# Minibinder mutations at a helical patch of a Bacteroidales HAD family phosphatase

The binder covers a mostly helical patch on a HAD family phosphatase from Bacteroidales. Alanine, valine and isoleucine side chains form a nonpolar stretch of this surface, followed by a lysine and a glutamate, while neighboring loops contribute a tyrosine and a proline. All structures and binding effects described here are computed predictions, not measurements.

Target sequence: MKQIKNIVFDFGGVVISLDREQAVKAFERIGVREADSLLGKYHQQGIFQEVENGNIDAETFRCELSKICGKELTYQDVENGWKGFVTDVPQYKLDYLNELRKKYKVYILSNTNPYVMGWARSNAFTSAGKPLDAYVDKIYTSYEAGSTKPDPGIFNYMIKDSKLNPAETIFVDDGAANIVIGKELGFITMQPENGEDWRQKLEKLL

Starting minibinder, 67 residues: MSSRPLRAYFSEEEVRGYSPETLDEVIEALARRADYLKRNGKGKDSAENIKEVIEELRKRREEKARQ

Modelled complex:
């Protein structure tokens, strides 16, 4: 029997629930007419990709987006645009992540940006006033790693820092390309759908 | 045209459930991985296995586009 020591969760589509169309509308409302082509379910384009890759920081993104919109955007305007992805932050999933930490190391591995993470790591993340950090052992982000899933770079960044062994680790992600690369790198994988209560599926692997 | 390499990565149910767009993303990710393995001289057999999987996924992708 394979002994599991670590569980790695995607953030968007797994821990929190997403709606890409809601995000597109949020960015369109502030003047990003091409938001539909720039925002994908799993891949972003242009400066949206650059901020996720860590090639530009939050302030550079805000400045470039302001140029695109033809008006000065605040940090809050941009954060509200990005939070347009979020439809639900289900407390029961967060509580479950924290419960898993009694026996496993629990990590986040996320294609994300400083605006979403600024919110998620704040006390505004939950109605209980607890940030994402309260529920997991560590958060690994694409912009800190300089690499986005499914590119192996972000996985290698996490492996180097955590010393986890993929063969003892379940990787949970709703993106098929991310799952296939996780399998290729030696992870045990599970692919839920966005918004799914996947707890029973995960328990079968433990 | 063996389904053996494909089944190392996917069940038939998974492949049937993927949209053409999802298949394009998966193929691209695998292609980048195969190129990396080939250039770095590690996992040559893995790179060749991945190429076979890509060829099979491309056939499935083309079949879905005709629907």
């Amino acid at each position: 029997m394979k002994q599991i020591k670590n569980i790695v969760f995607d953030f968007g589509g797994v821990v929190i629930s997403l709606d890409r169309e809601q995000a597109v509308k949020a960015f369109e409302r502030i003047g990003v007419r091409e938001a539909d082509s720039l925002l994908g379910k799993y891949h972003q384009q242009g400066i949206f990709q650059e901020v996720e890759n860590g090639n530009i920081d939050a302030e550079t993104f805000r400045c470039e987006l302001s140029k695109i919109c033809g008006k000065e955007l605040t940090y809050q305007d941009v954060e509200n645009g990005w939070k347009g992805f979020v439809t639900d932050v289900p407390q029961y999933k967060l509580d479950y992540l924290n419960e898993l930490r009694k026996k496993y190391k629990v990590y986040i591995l996320s294609n994300t940006n400083p605006y979403v993470m600024g919110w998620a790591r704040s006390n505004a993340f939950t109605s209980a006033g607890k940030p994402l950090d309260a529920y997991v052992d560590k958060i690994y982000t694409s912009y800190e790693a300089g690499s986005t899933k499914p590119d192996p770079g972000i996985f290698n960044y996490m492996i180097k820092d955590s010393k986890l062994n993929p063969a003892e680790t379940i990787f949970v992600d709703d993106g098929a390309a991310n799952i296939v690369i996780g399998k290729e790198l030696g992870f045990i994988t599970m692919q839920p759908e966005n918004g799914e209560d996947w707890r029973q599926k995960l328990e079968k692997l433990l | 045209m063996s389904s053996r390499p494909l089944r190392a990565y996917f069940s038939e149910e998974e492949v049937r459930g993927y949209s053409p767009e999802t298949l394009d993303e998966v193929i691209e990710a695998l292609a980048r991985r195969a190129d990396y393995l080939k250039r770095n001289g590690k996992g040559k057999d893995s790179a060749e296995n991945i190429k076979e999987v890509i060829e099979e996924l491309r056939k499935r992708r083309e079949e879905k586009a005709r629907q």

In the starting model, binder helix 2 lies along the nonpolar stretch. Its Val26 meets target Ala176 and Val180, its Ala29 sits against target Pro150 and Ile181, and its Leu30 also reaches Val180. From the binder's loops, Tyr9 and Phe10 gather around target Val180, and Tyr18 rests on target Ala176.

At the charged end of the patch, target Lys183 forms a salt bridge with binder Glu14 and a backbone hydrogen bond with binder Tyr9. Target Glu184 lies against binder Tyr9, Arg33 and Ile50, and forms a salt bridge with the arginine.

Each mutant is made from the best design so far, called the reference, and is compared with it. The starting design is the first reference.

## Thr22Glu

Thr22Glu, in binder helix 2, is favored by the calculation. The threonine only grazes target Ala176, whereas the glutamate settles against it. Although glutamate is charged at its tip, its methylene groups can cover a small nonpolar neighbor, so the extra reach may explain the gain. Glu22 is carried forward.

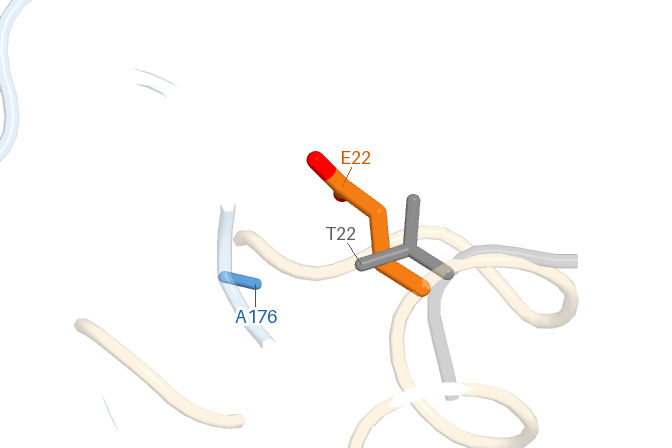
Thr22Glu beside target Ala176, with the old side chain in gray, the new one in orange and the target residue in blue. Dashes in these pictures mark polar contacts in a single prediction; a bond that most other predictions lack is treated as absent in the text.

## Glu25Lys

Predicted binding is greatly reduced by Glu25Lys, a charge reversal in helix 2. The glutamate makes only glancing contact with target Tyr42, His43 and Ala177. With lysine, the binder cannot be placed reliably on the target, so there are no new contacts to interpret, and the faint old ones do not explain so large a loss. The reference keeps Glu25.

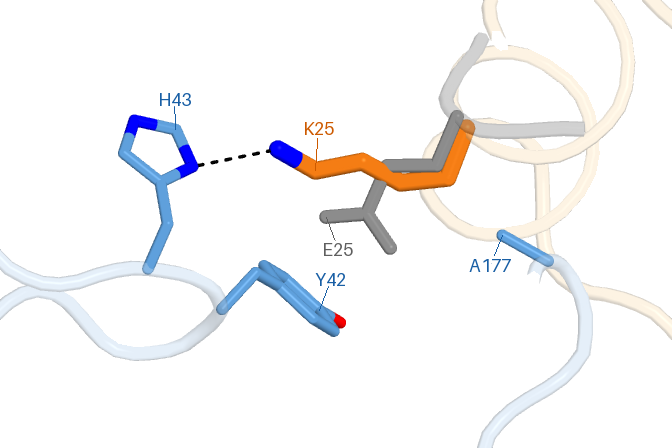
Glu25Lys near target Tyr42, His43 and Ala177.

## Ser46Arg

Ser46Arg, in helix 3, comes out ahead in the prediction. The serine has no consistent contact with the target. The arginine forms a salt bridge with target Glu184 and a hydrogen bond to that residue's backbone. A long, positively charged side chain appears to suit this position because it spans a gap that serine cannot and finds an acidic partner there. Arg46 joins Glu22 in the reference.

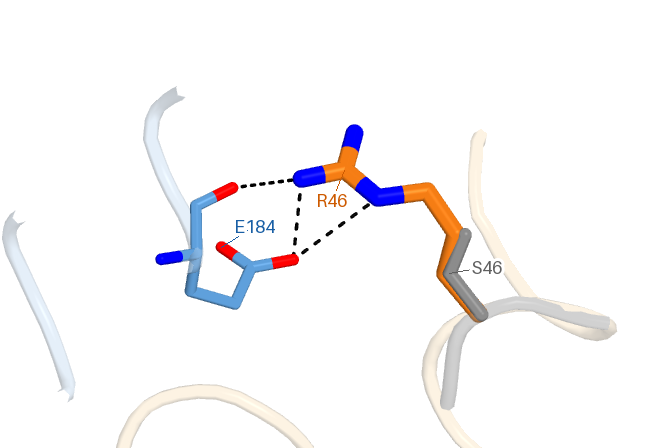
Ser46Arg with target Glu184.

## Glu25Arg

With Glu25Arg in helix 2, predicted binding is essentially unchanged. In the current reference the glutamate lies against target Tyr42. The arginine keeps that contact and extends to target His43, without a clear benefit.

This argues against positive charge alone as the cause of the lysine result, although the comparison is imperfect because the lysine mutant lacks binder Arg46. The mutation is not carried forward.

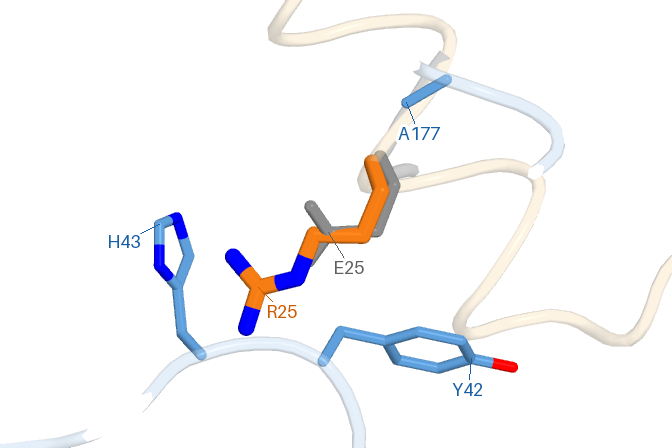
Glu25Arg alongside target Tyr42, His43 and Ala177.

## Glu25Gly

Glu25Gly removes the same side chain altogether and is predicted to strengthen binding. The contact with target Tyr42 disappears, and the glycine only brushes target Ala177. Elsewhere, binder Arg46 loses its hydrogen bond to the backbone of target Glu184 but keeps the salt bridge.

These contacts do not explain the gain, and glycine usually makes a helix less stable. One possibility is that the missing side chain lets helix 2 sit more comfortably on the target. Gly25 becomes part of the reference.

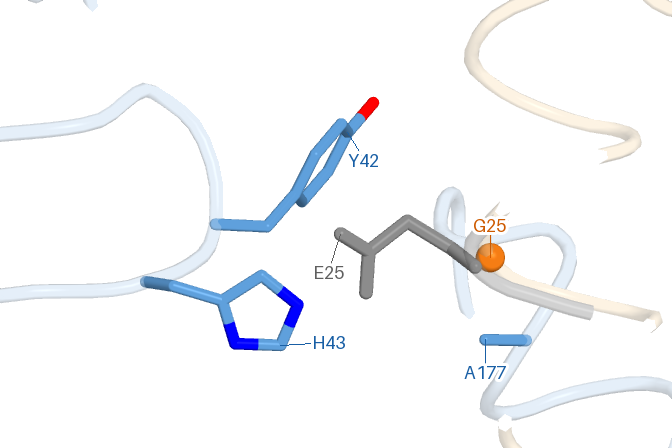
Glu25Gly with target Tyr42, His43 and Ala177.

## Tyr9Asn

The loop mutation Tyr9Asn is strongly disfavored by the calculation. The tyrosine lies across target Val180 and Glu184 and makes a backbone hydrogen bond with target Lys183. Asparagine preserves only the hydrogen bond. Binder Tyr18 also loses a contact that it makes with target Gln191 in the reference.

Binder Glu21 now meets target Tyr42, binder Val26 reaches target Ala177, and binder Arg46 recovers its hydrogen bond to the target backbone, but these additions do not compensate. A small polar amide probably cannot replace the broad surface of the aromatic ring. Tyr9 stays.

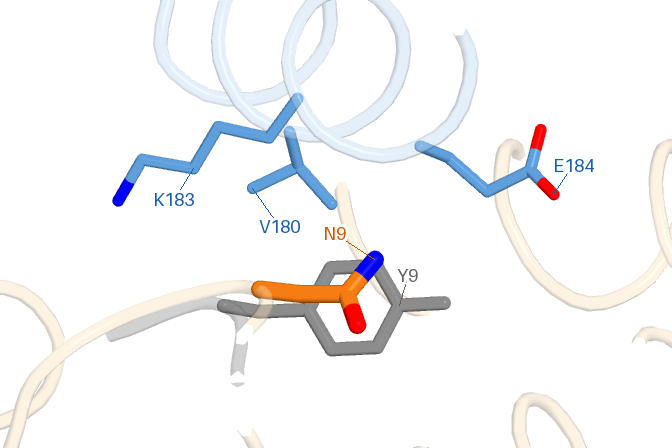
Tyr9Asn next to target Val180, Lys183 and Glu184.

## Val26Ala

Val26Ala, in helix 2, is predicted to weaken binding substantially. Valine spans target Ala176 and Val180, while alanine reaches only Val180. Binder Arg33 picks up contacts with target Pro152 and Ile181, which do not offset the change. Trimming the branched side chain likely leaves a poorly filled space over the nonpolar stretch. The reference retains Val26.

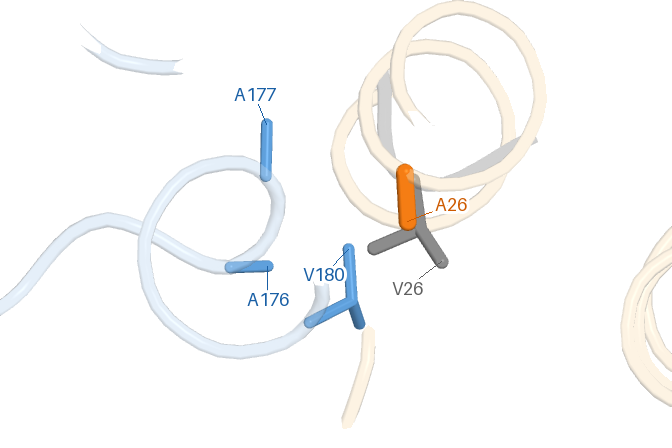
Val26Ala with target Ala176, Ala177 and Val180.

## Ile50Leu

Ile50Leu, in helix 3, is predicted to be tolerated, with no clear gain or loss. Both side chains rest against target Glu184, and in the mutant binder Arg33 adds a contact with target Pro152. The two isomers have the same size and similar hydrophobicity, so the position of the branch seems to matter little here. Ile50 remains in the reference.

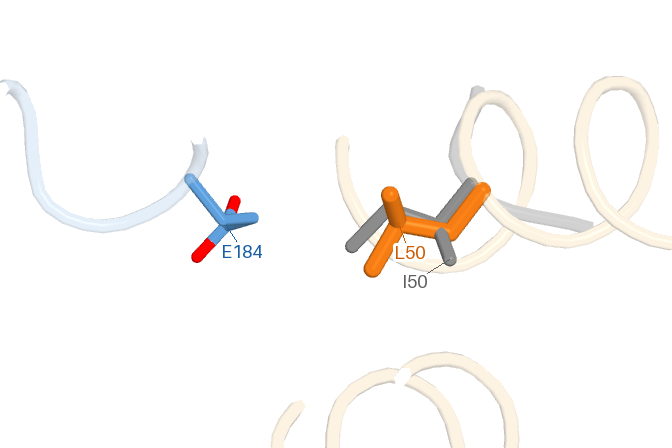
Ile50Leu beside target Glu184.

## Ala29Phe

The Ala29Phe mutant comes out far behind in the prediction. In the reference, the alanine's methyl group on helix 2 fits against target Pro150 and Ile181. With phenylalanine, the calculation finds no dependable arrangement of the complex. A reasonable inference is that the ring needs more room than this close approach offers. Ala29 is kept.

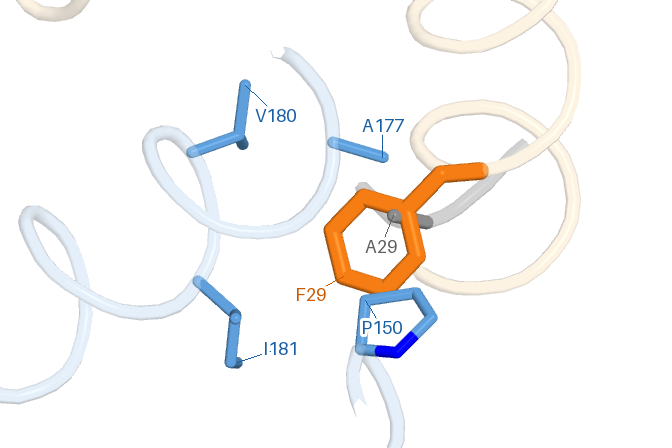
Ala29Phe among target Pro150, Ala177, Val180 and Ile181.

## Tyr9Lys

Tyr9Lys is predicted to be highly damaging. The lysine in this binder loop only skims target Lys183, giving up the backbone hydrogen bond as well as the tyrosine's contacts with target Val180 and Glu184. Binder Tyr18 again parts from target Gln191, while binder Arg33 gains target Pro152 and binder Arg46 regains its bond to the Glu184 backbone.

Despite the nearby target glutamate, the lysine forms no salt bridge. Together with Tyr9Asn, this suggests that the position depends on the ring's packing. The mutation is discarded.

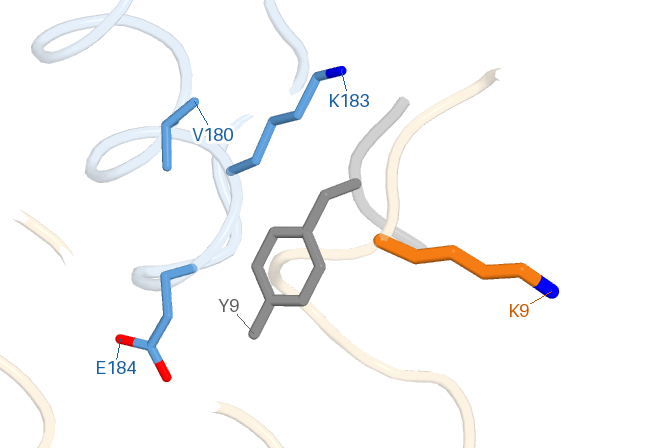
Tyr9Lys near target Val180, Lys183 and Glu184.

## Glu14Tyr, Arg33Gln and Arg46Met

When Glu14Tyr, Arg33Gln and Arg46Met are combined, predicted binding is sharply reduced. In the reference, Glu14 on binder helix 1 pairs with target Lys183, and the arginines on helices 2 and 3 pair with target Glu184. All the replacements are uncharged, and the mutant has no trustworthy placement on the target.

Loss of charge pairing is a plausible cause, but the share of each mutation cannot be separated. None is carried forward.

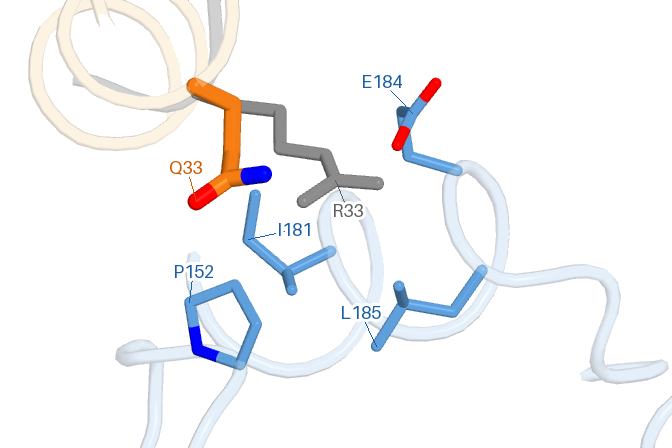
Arg33Gln, with the mutant laid onto the earlier design's pose, near target Pro152, Ile181, Glu184 and Leu185.

## Tyr18Ala, Leu30Pro and Arg46Tyr

Tyr18Ala, Leu30Pro and Arg46Tyr together are heavily disfavored by the calculation. Before mutation, binder loop residue Tyr18 contacts target Ala176 and Gln191 and hydrogen bonds to the latter. Binder Leu30 covers target Val180, and binder Arg46 pairs with target Glu184.

The mutant complex is too uncertain for its contacts to be read. Proline lacks a backbone amide hydrogen and may distort helix 2, while the other changes remove a ring and a charge. Any of these could contribute, and the reference stays as it is.

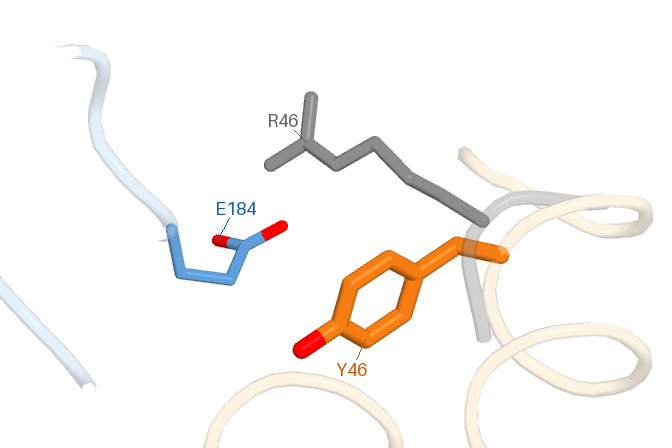
Arg46Tyr near target Glu184, with the mutant superimposed on the earlier design's pose.

## Glu22Trp, Ala29Val and Arg33Leu

A mutant with Glu22Trp, Ala29Val and Arg33Leu, all in helix 2, falls far behind in the prediction. In the reference, binder Glu22 meets target Ala176, binder Ala29 meets target Pro150 and Ile181, and binder Arg33 forms its salt bridge with target Glu184.

No convincing binding mode emerges for the mutant. Tryptophan and valine add bulk, and leucine cannot pair with an acid, so crowding and lost charge are both candidate explanations. No single mutation can be blamed, and none is retained.

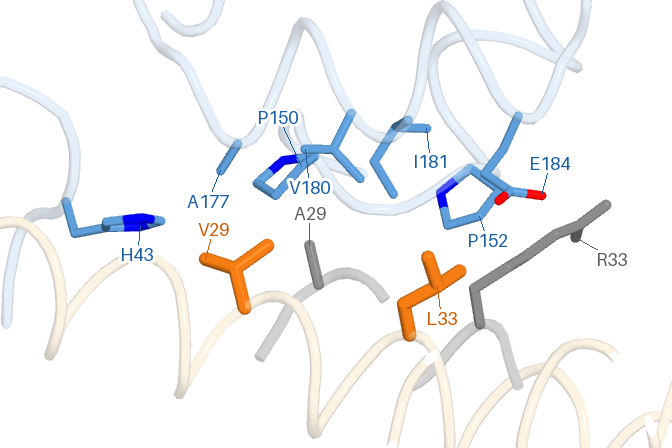
Arg33Leu and Ala29Val with target residues including Pro150, Pro152, Ile181 and Glu184.

## Ala29Trp

Ala29Trp, in helix 2, is predicted to weaken binding greatly. The tryptophan keeps the alanine's contacts with target Pro150 and Ile181 and adds target Asp151, but binder Tyr18 loses its contact with target Gln191.

As with phenylalanine, the likely problem is size: making room for the ring may disturb the fit elsewhere. A side chain can touch more of the target and still give a poorer design. The reference keeps Ala29.

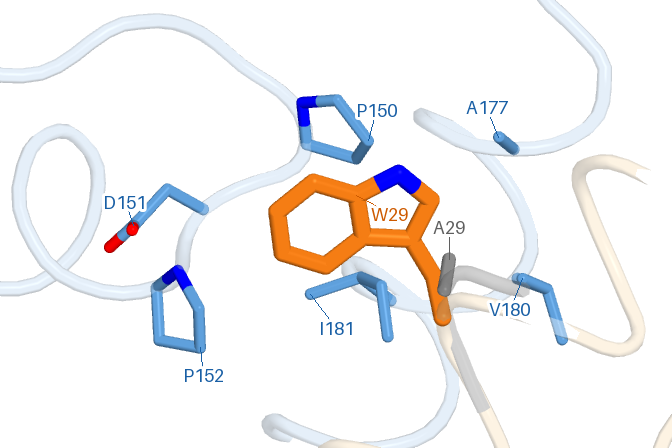
Ala29Trp with target residues including Pro150, Asp151 and Ile181.

## Phe10Leu, Tyr18Leu and Pro20Leu

With Phe10Leu, Tyr18Leu and Pro20Leu together, predicted binding is improved. In the binder's loops, Leu10 keeps the phenylalanine's contact with target Val180, while Leu18 gives up the tyrosine's interactions with target Gln191 and only just reaches target Ala176. Position 20, in helix 2, has no lasting target contact as either proline or leucine.

Elsewhere, binder Arg4 gains a salt bridge and binder Tyr9 a hydrogen bond, both with target Glu184, and binder Val26 extends to target Ala177. Binder Glu14 loses its salbridge partner, target Lys183, and binder Glu22 no longer rests on target Ala176. The benefit may come from this resettling of the interface, but it cannot be assigned to any one leucine. All three enter the reference.

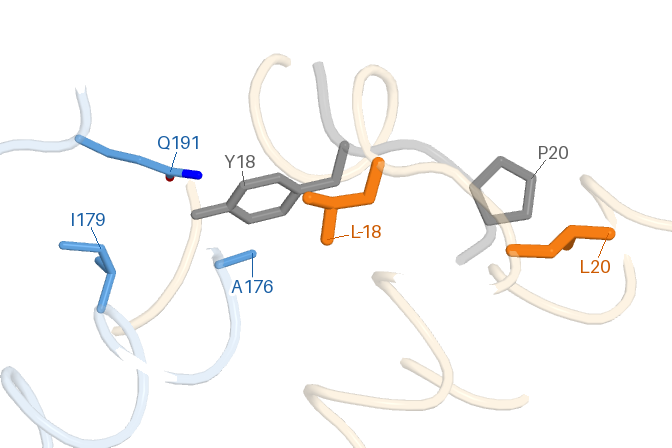
Tyr18Leu and Pro20Leu with target Ala176, Ile179 and Gln191.

## Asn40Arg

Asn40Arg, in helix 2, leaves predicted binding about where it is. Neither side chain engages the target consistently, so the added charge apparently has no partner within reach, unlike the arginine at binder position 46. Asn40 is retained.

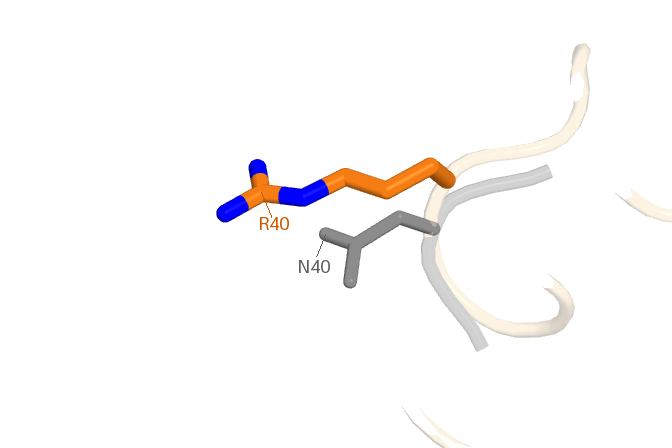
Asn40Arg, with no target residue close enough to be drawn.

## The design with Phe10Leu, Tyr18Leu, Pro20Leu, Thr22Glu, Glu25Gly and Ser46Arg

The best design overall carries these six mutations. It comes out far ahead of the starting design in the prediction, and its interface is modelled with confidence.

Final sequence: MSSRPLRAYLSEEEVRGLSLEELDGVIEALARRADYLKRNGKGKDRAENIKEVIEELRKRREEKARQ

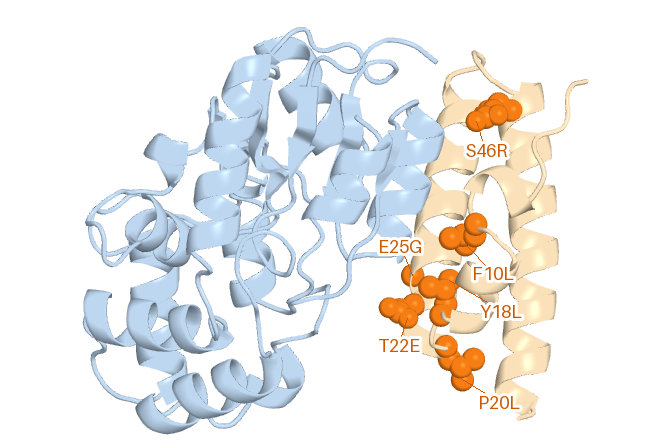
The whole final complex, with the target in pale blue, the binder in pale orange and the side chains that differ from the start as orange spheres.

## What the predictions favor on this target

The predictions favor closely fitted nonpolar side chains around target Val180, supplied by binder Tyr9, Leu10, Val26 and Leu30. Tyrosine at position 9 does far better than asparagine or lysine, and valine at 26 far better than alanine. Binder position 29, facing target Pro150 and Ile181, favors a small residue, and glycine is the best of those tried at 25.

Around target Glu184, long positive side chains are favored. Binder Arg4, Arg33 and Arg46 all form salt bridges with it in the final model, though only Arg46 is tested on its own. Glutamate is preferred to threonine at binder position 22, where it ends up hydrogen bonded to target Tyr42. The swaps tried at binder positions 40 and 50 make little difference.

The calculations argue against removing the ring at binder position 9, shrinking position 26, placing an aromatic residue at 29 or introducing lysine at 25. With less certainty about the cause, they also disfavor combinations that strip away arginines facing target Glu184 or put a proline in the middle of helix 2.